Scientist: The target is a putative head-tail joining protein from Acidovorax radicis.

Target sequence: MQAGRISLKCLLQQPSGAVDELQQPIPDDWVTIAEPWCDPVSQSGIEAIRAGADTSVVRVSMGMRARAGVTAAMRLVGKYSGTVYQIEAVLPDNRDRSRMFLVCKVVS

Starting nanobody, numbered sequentially along the chain: QVQLQESGGGLVQPGGSLRLSCAASGTIVSNAVMGWYRQAPGKERELVASIFPDGGADYAESVEGRFTISRDNVKNTLYLQMNSLKPEDTAMYYCRDFKSQSWGQGTQVTVSS

Predicted complex (target, then binder):
């Protein structure tokens, strides 16, 4: 890693699949499937306004090592901060095929 | 439908090695994320290692450099090679198929002098 680069340890999580007595999915029940190092990049406020986004919504692009099978049903959680990032899009890094970006909405 | 059977656990001295196996049926180990988890008494089940369809592996910080996840696509089997074992590694070890969200029944690893 280059010196001075900001990286944060995340938990990559998917829904557990657990159900309650009524066979309904238990909300907020997640299983960690990896602990990637993520490189956050904030989206500009101009892009958020033009997209009709609520000004209270923060989106972050998270760079990480490429992994097949990551989907928008998953989320990232900062391991030490606890910040929840809901994944909205999964994008390849066109400049480096060993990397990928996750477009995330900051939830907490 | 999906069945996962862990084996290879046992009693080992600190610094020793074990290799865990997870034989799978009803799923193909190379088609989905597969993982190893562990649960010590009184603790939550935690990720140990995962392997993604492209063969990339991820490890918990506590085991990185000591444990290796791998798979044999011909035998449809997931492996965990555990080296330099510590008493803190004592737990029931489970494999998981993330596509079906299935768990195995577990195999006990005990690291004790």
């Amino acid at each position: 890693m280059q010196a001075g680069r900001i990286s944060l340890k995340c938990l990559l999580q998917q829904p557990s699949g657990a159900v309650d007595e009524l066979q309904q999915p238990i909300p907020d029940d997640w299983v960690t499937i990896a602990e990637p190092w993520c490189d956050p990049v904030s989206q500009s406020g101009i892009e958020a306004i033009r997209a009709g986004a609520d000004t209270s919504v923060v989106r972050v692009s998270m760079g990480m090592r490429a992994r097949a099978g990551v989907t928008a049903a998953m989320r990232l959680v900062g391991k030490y901060s606890g910040t929840v990032y809901q994944i909205e899009a999964v994008l390849p890094d066109n400049r480096d095929r060993s990397r990928m970006f996750l477009v995330c909405k900051v939830v907490s | 439908q999906v069945q996962l059977q862990e084996s290879g656990g046992g009693l080992v001295q600190p610094g020793g090695s074990l290799r865990l196996s997870c034989a799978a049926s009803g799923t193909i180990v190379s088609n989905a994320v597969m993982g190893w988890y562990r649960q010590a008494p009184g603790k939550e089940r935690e990720l140990v290692a995962s392997i993604f369809p492209d063969g990339g592996a991820d490890y918990a910080e506590s085991v990185e450099g000591r444990f290796t996840i791998s798979r044999d696509n011909v035998k449809n089997t997931l492996y965990l090679q555990m080296n330099s074992l510590k008493p803190e590694d004592t737990a029931m070890y489970y494999c998981r198929d993330f596509k079906s969200q299935s768990w195995g029944q577990g195999t006990q690893v005990t690291v004790s002098s």

Every structure and effect on binding here is a computational prediction, not a measurement.

What does S50E+F98Y do? In the binder, CDR2's Ser50 hydrogen-bonds to the backbone of target Ile33, and CDR3's Phe98 packs on target Gln14 and Ile33.

Colleague: It is predicted to be strongly deleterious, with no reliable pose. Glutamate may fit poorly against that strand, though tyrosine could share the blame.

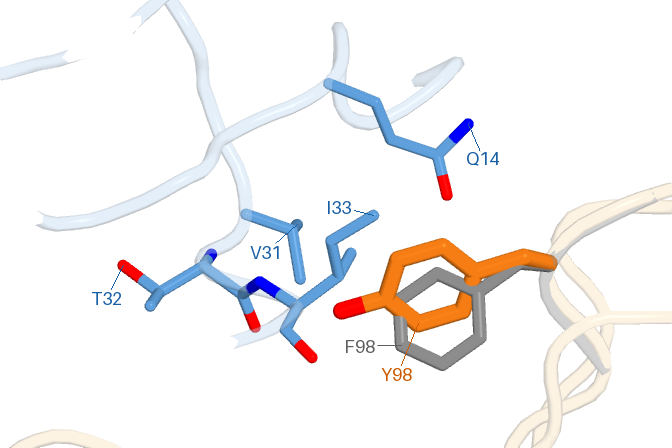
F98Y overlaid on the earlier pose near target Gln14 and Ile33, with the old side chain gray, the new one orange and target residues blue. Only one of the repeated predictions is pictured each time, with dashes for its possible hydrogen bonds; the text goes by what most predictions agree on, which may be fewer bonds.

Scientist: And G56S+A57T? In CDR2, Gly56 grazes target Arg65, and Ala57's backbone hydrogen-bonds to it.

Colleague: This pair is predicted to be beneficial and becomes the running best. Thr57 keeps the bond, Ser56 brushes target Arg65, Ala66 and Arg67, and binder Asp58 gains a hydrogen bond to target Glu35's backbone. The loop may sit more snugly.

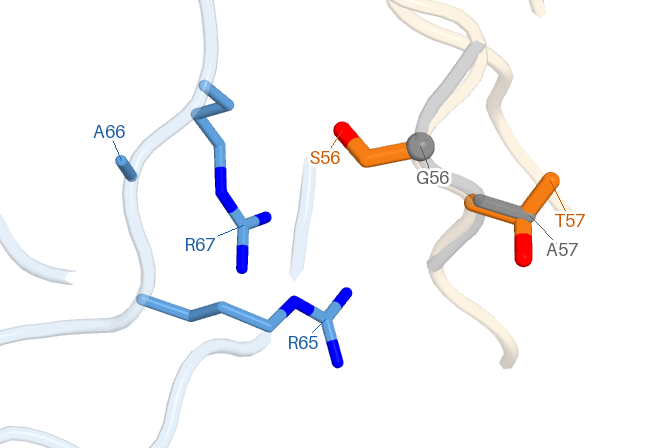
G56S+A57T beside target Arg65, Ala66 and Arg67.

Scientist: P53N+S56N? Pro53 rests on target Ala68, and Ser56 has those light contacts.

Colleague: The predicted effect is neutral, so the running best stays. Asn53 still meets target Ala68 and Asn56 remains peripheral, which may explain the tolerance, although Asp58's new bond and Phe98's packing on target Gln14 disappear.

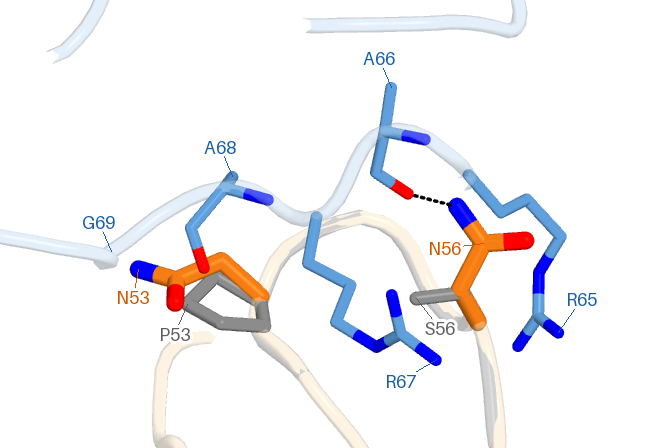
P53N+S56N along target Arg65 to Gly69.

Scientist: What about S50K+T57W? Ser50 bonds to target Ile33's backbone, and Thr57's backbone to target Arg65.

Colleague: The prediction is severely deleterious, without a dependable complex. Both side chains grow considerably, so crowding is plausible.

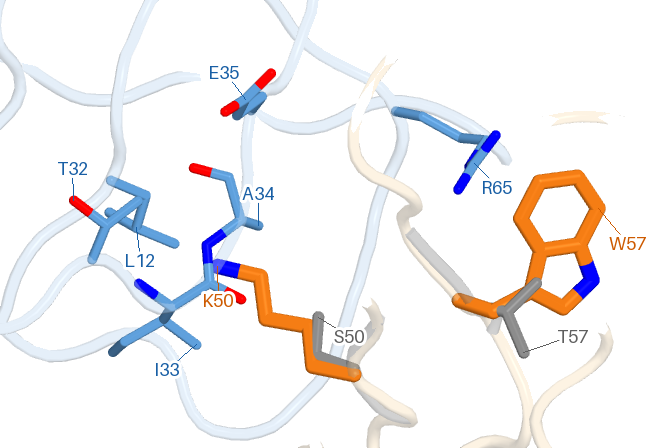
S50K+T57W overlaid on the earlier pose near target Ile33 and Arg65.

Scientist: D54G+T57K? Asp54 packs on target Ala68 and hydrogen-bonds to its backbone, while Thr57 bonds to target Arg65.

Colleague: That is predicted to be highly deleterious, and the docking becomes uncertain. Glycine removes the side chain facing that loop, and lysine may be repelled by the target's arginines.

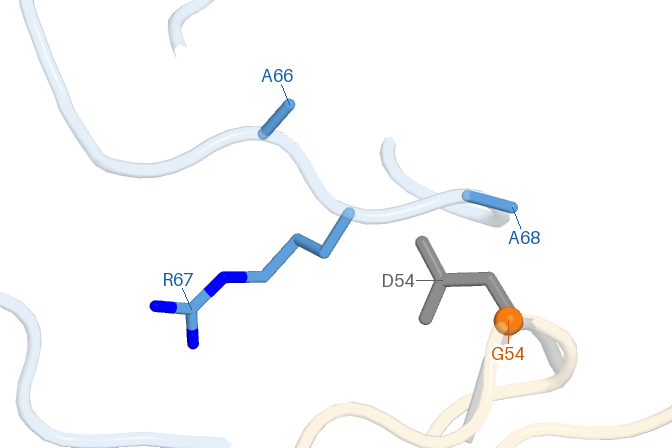
D54G overlaid on the earlier pose near target Arg67 and Ala68.

Scientist: F52Y+D54S? Phe52 lies against target Ile33, Ala34 and Arg67, and Asp54 against target Ala68.

Colleague: A strongly deleterious effect is predicted, with no trustworthy pose. Tyrosine's hydroxyl may lack room, or serine may be a poor substitute for the longer, charged aspartate.

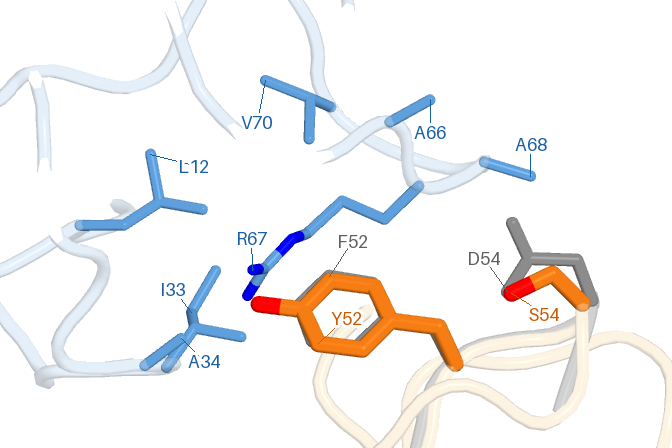
F52Y+D54S overlaid on the earlier pose near target Ile33, Ala34, Arg67 and Ala68.

Scientist: V33I+F98L? The binder's Val33, in CDR1, skims target Ala68. Phe98 packs on target Gln14 and Ile33, with a backbone hydrogen bond to that glutamine.

Colleague: These are predicted to be beneficial, and both enter the running best. Binder Ile33 lightly touches target Ile33, Gly69 and Met74. Leu98 keeps the backbone bond and the packing on target Ile33. Elsewhere, Gln101 gains contact with target Ser16, but Asp58, Arg96 and Trp103 each lose an interaction, so the contacts don't clearly explain the gain.

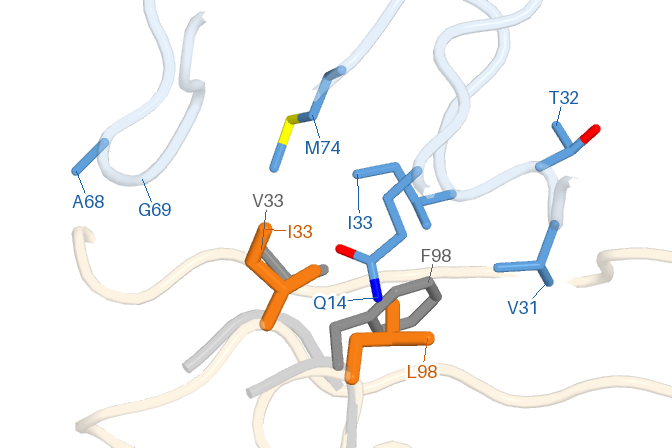
V33I+F98L near target Gln14, Ile33, Gly69 and Met74.

Scientist: S50I+D58G? Ser50 bonds to target Ile33's backbone. Asp58 packs on target Ala34 and forms salt bridges with target Arg65 and Arg67.

Colleague: The pair is predicted to be very deleterious, leaving no credible pose. Losing both a hydroxyl and a carboxylate probably strips away polar anchors.

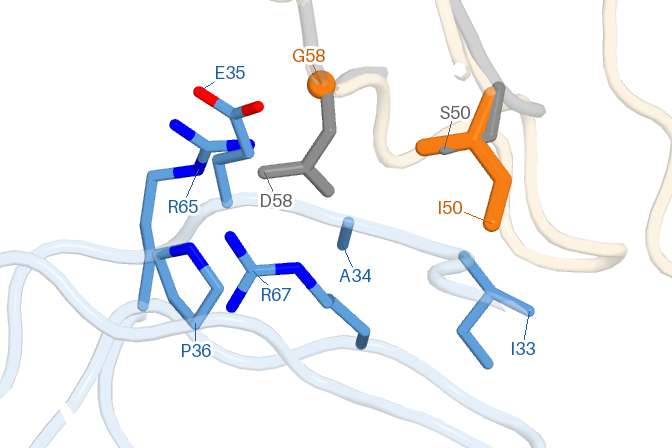
S50I+D58G overlaid on the earlier pose near target Ile33, Arg65 and Arg67.

Scientist: S56L+L98F? Ser56 now hydrogen-bonds to target Ala66's backbone, and Leu98 contacts target Gln14 and Ile33.

Colleague: The prediction is beneficial, giving a new running best. Leu56 packs on target Arg65 and Arg67, and Phe98 covers target Gln14, Val31 and Ile33. Binder Ile33 packs on target Ile33, and Asp58 regains its bond to target Glu35. Added nonpolar contact seems to outweigh the links that Thr57 and Asp58 lose to target Arg65.

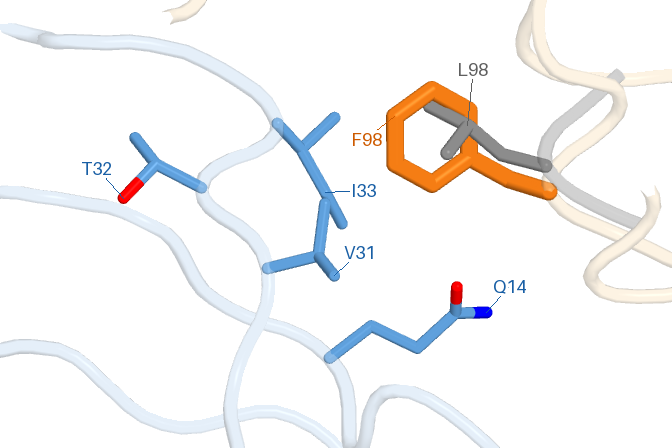
L98F beside target Gln14, Val31 and Ile33.

Scientist: D58T+F98L? Asp58 contacts target Ala34, Glu35 and Arg67, and Phe98 has the packing you just described.

Colleague: This is predicted to be sharply deleterious, with no convincing complex. Leu98 was accommodated earlier, so suspicion falls on Thr58, which cannot form the salt bridge to target Arg67.

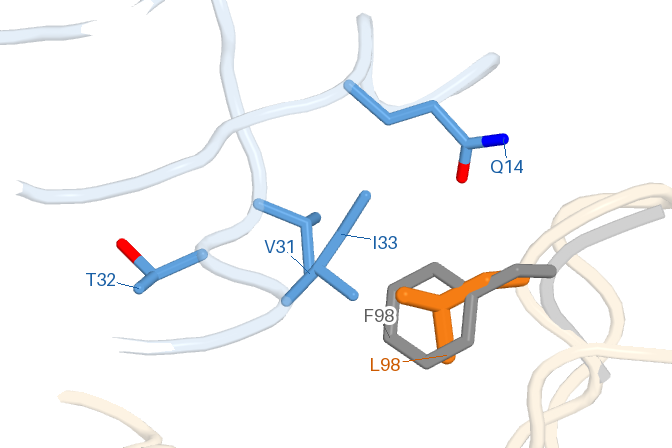
F98L overlaid on the earlier pose near target Gln14, Val31 and Ile33.

Scientist: L56F+F98T? Leu56 lies on target Arg65 and Arg67, and Phe98 on target Gln14, Val31 and Ile33.

Colleague: Together they are predicted to be beneficial and are carried forward. Phe56 packs on both arginines, whose flat, charged ends can suit an aromatic ring. Thr98 gives up target Val31 but keeps the other contacts, including the backbone bond. Pro53 adds target Gly69, while binder Ile33 and Phe52 stop packing on target Ile33. Neither mutation can be credited alone.

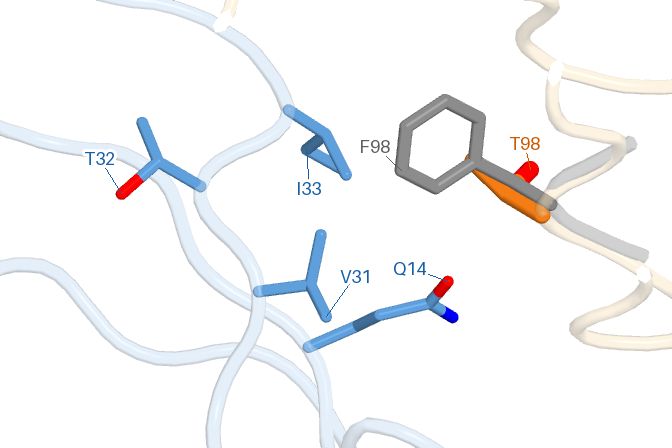
F98T beside target Gln14, Val31 and Ile33.

Scientist: F52V+T98I? Phe52 now packs on target Leu12, Ala34 and Arg67, and Thr98 on target Gln14 and Ile33.

Colleague: The predicted result is strongly deleterious, and no pose is reliable. Position 98 has accepted varied side chains, so the likelier problem is that Val52 cannot fill the ring's space.

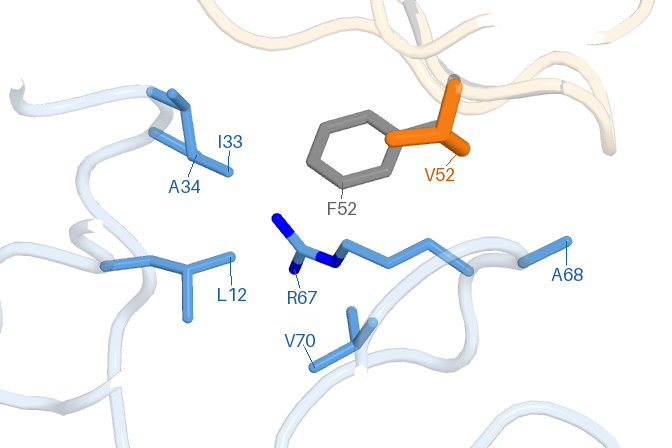
F52V+T98I, shown at position 52, overlaid on the earlier pose near target Leu12, Ala34 and Arg67.

Scientist: F52E+R96M? Phe52 has those same partners. CDR3's Arg96 packs on target Val31 and hydrogen-bonds to target Gln14 and the Ser16 backbone.

Colleague: That is predicted to be heavily deleterious. Glu52 forms salt bridges with target Arg65 and Arg67 but loses target Leu12 and Ala34, while Met96 only grazes target Gln14 and Val31. Binder Leu47 and Pro53 lose packing too. The new charge pairs apparently cannot repay those losses.

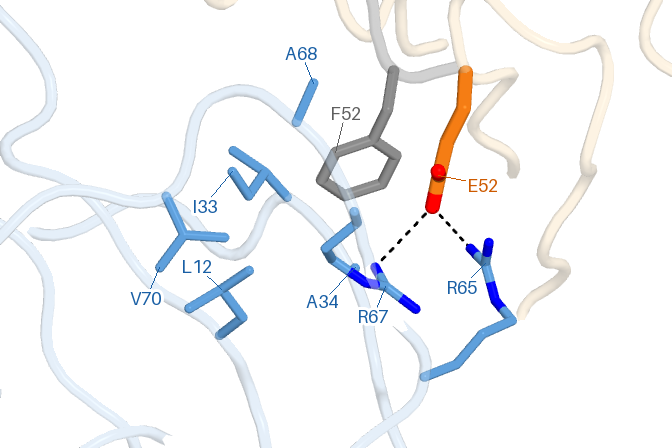
F52E near target Leu12, Ala34, Arg65 and Arg67.

Scientist: D54N+Q101R? Asp54 packs on target Arg67 and Ala68, bonding to the latter's backbone. CDR3's Gln101 hydrogen-bonds to target Pro15's backbone and rests on target Ser16 and Gly17.

Colleague: A severely deleterious effect is predicted, with the placement uncertain. Asparagine removes a negative charge near target Arg67, and Arg101 may be too long for its site.

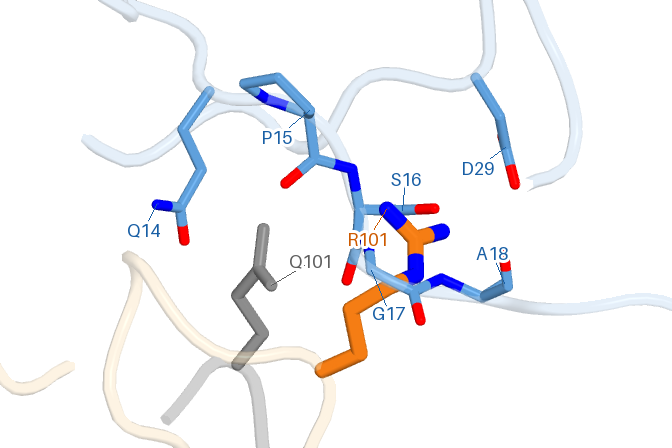
Q101R overlaid on the earlier pose near target Pro15, Ser16 and Gly17.

Scientist: F52P+D54N? Phe52 contacts target Leu12, Ala34 and Arg67, and Asp54 contacts target Arg67 and Ala68.

Colleague: It is predicted to be highly deleterious, without a dependable pose. Proline removes the aromatic ring and may distort CDR2, and position 54 again loses its charge.

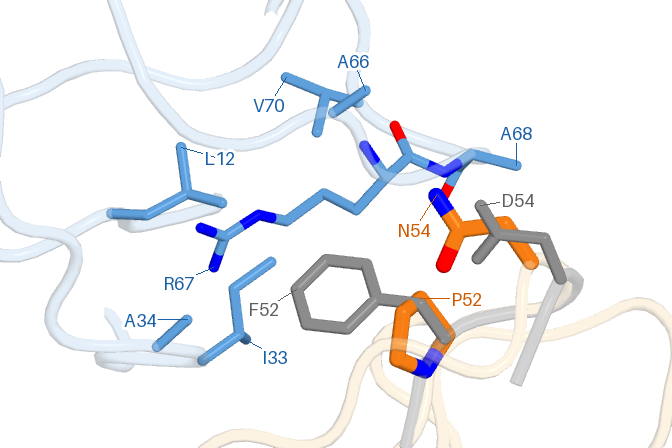
F52P+D54N overlaid on the earlier pose near target Leu12, Ala34, Arg67 and Ala68.

Scientist: F56N+D58G? Phe56 covers target Arg65 and Arg67, and Asp58 contacts target Ala34, Glu35 and Arg67.

Colleague: The prediction is strongly deleterious, with no credible docking. Asn56 appeared in a neutral design earlier, which points toward Asp58, though losing the ring may also cost.

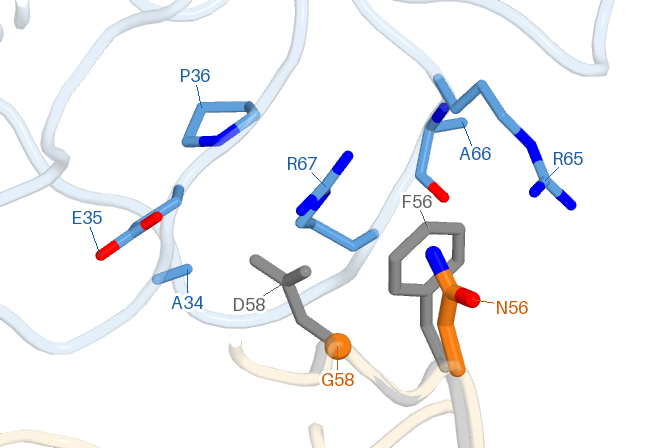
F56N+D58G overlaid on the earlier pose near target Glu35, Arg65 and Arg67.

Scientist: D54Y+R96K? Asp54 sits on target Arg67 and Ala68, and Arg96 contacts target Gln14, Ser16 and Val31.

Colleague: These are predicted to be very deleterious, and the complex is unreliable. Tyrosine may crowd the loop, and lysine keeps the charge but may not reproduce arginine's hydrogen bonds.

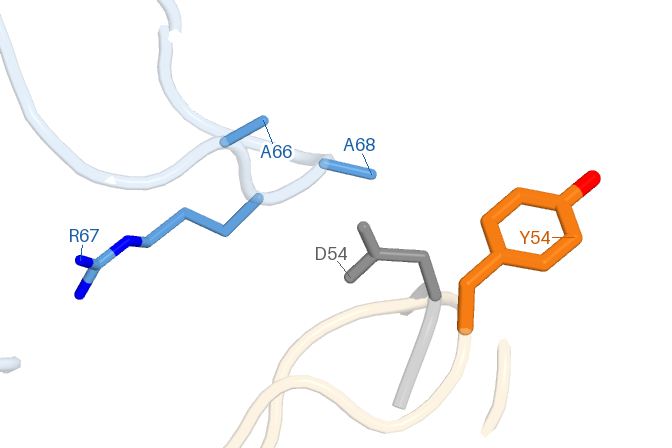
D54Y overlaid on the earlier pose near target Ala66, Arg67 and Ala68.

Scientist: D54G+T98F? Asp54 meets target Arg67 and Ala68, and Thr98 meets target Gln14 and Ile33.

Colleague: A sharply deleterious outcome is predicted, with no trustworthy pose. Phe98 served in earlier running bests, so losing Asp54 is the likelier cause.

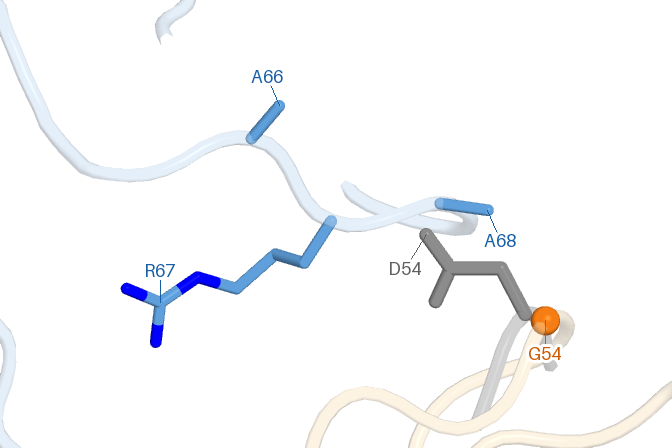
D54G overlaid on the earlier pose near target Ala66, Arg67 and Ala68.

Scientist: D54Y+D58Y? Both aspartates contact target Arg67, with Asp54 also bonding to target Ala68 and Asp58 to target Glu35.

Colleague: This is predicted to be severely deleterious, leaving no convincing pose. Two bulky, neutral rings probably disrupt both fit and charge pairing.

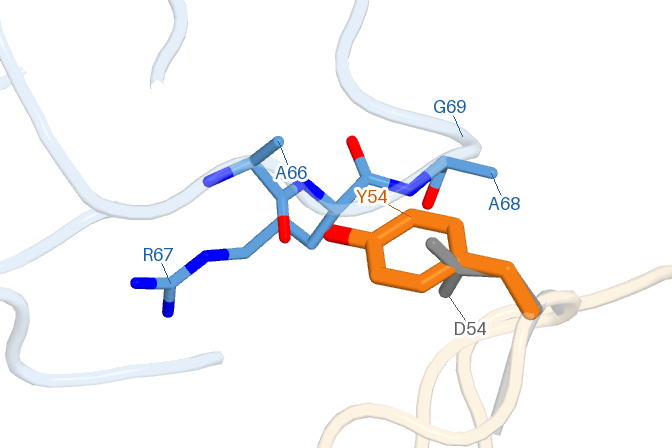
D54Y overlaid on the earlier pose near target Arg67, Ala68 and Gly69.

Scientist: Which design is best overall?

Colleague: The one carrying V33I+G56F+A57T+F98T relative to the start. Its predicted binding is far better, and its interface is modelled confidently.

Final sequence: QVQLQESGGGLVQPGGSLRLSCAASGTIVSNAIMGWYRQAPGKERELVASIFPDGFTDYAESVEGRFTISRDNVKNTLYLQMNSLKPEDTAMYYCRDTKSQSWGQGTQVTVSS

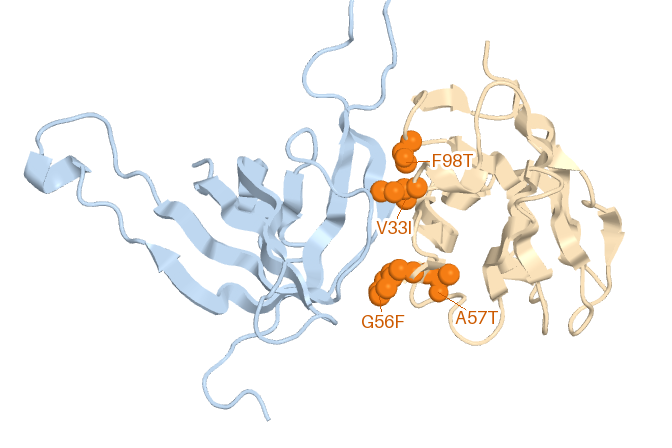
The final complex, with the target pale blue, the binder pale orange and the side chains that differ from the start as orange spheres.

Scientist: So what does this target want from a binder?

Colleague: Around target Arg65 to Ala68, the predictions favor aspartates at binder positions 54 and 58, phenylalanine at 52, and a large nonpolar side chain, such as phenylalanine, at 56. Along the target strand from Val31 to Ala34, they favor a small, polar Ser50, with framework Tyr37, Leu47 and Trp103 providing packing. At target Gln14 to Gly17, they favor keeping the hydrogen bonds of Arg96 and Gln101. Position 98 is more permissive, keeping its backbone bond as phenylalanine, leucine or threonine.

They argue against enlarging Ser50, replacing Phe52 or removing either aspartate. Because the mutations came in pairs, each of these preferences is an inference.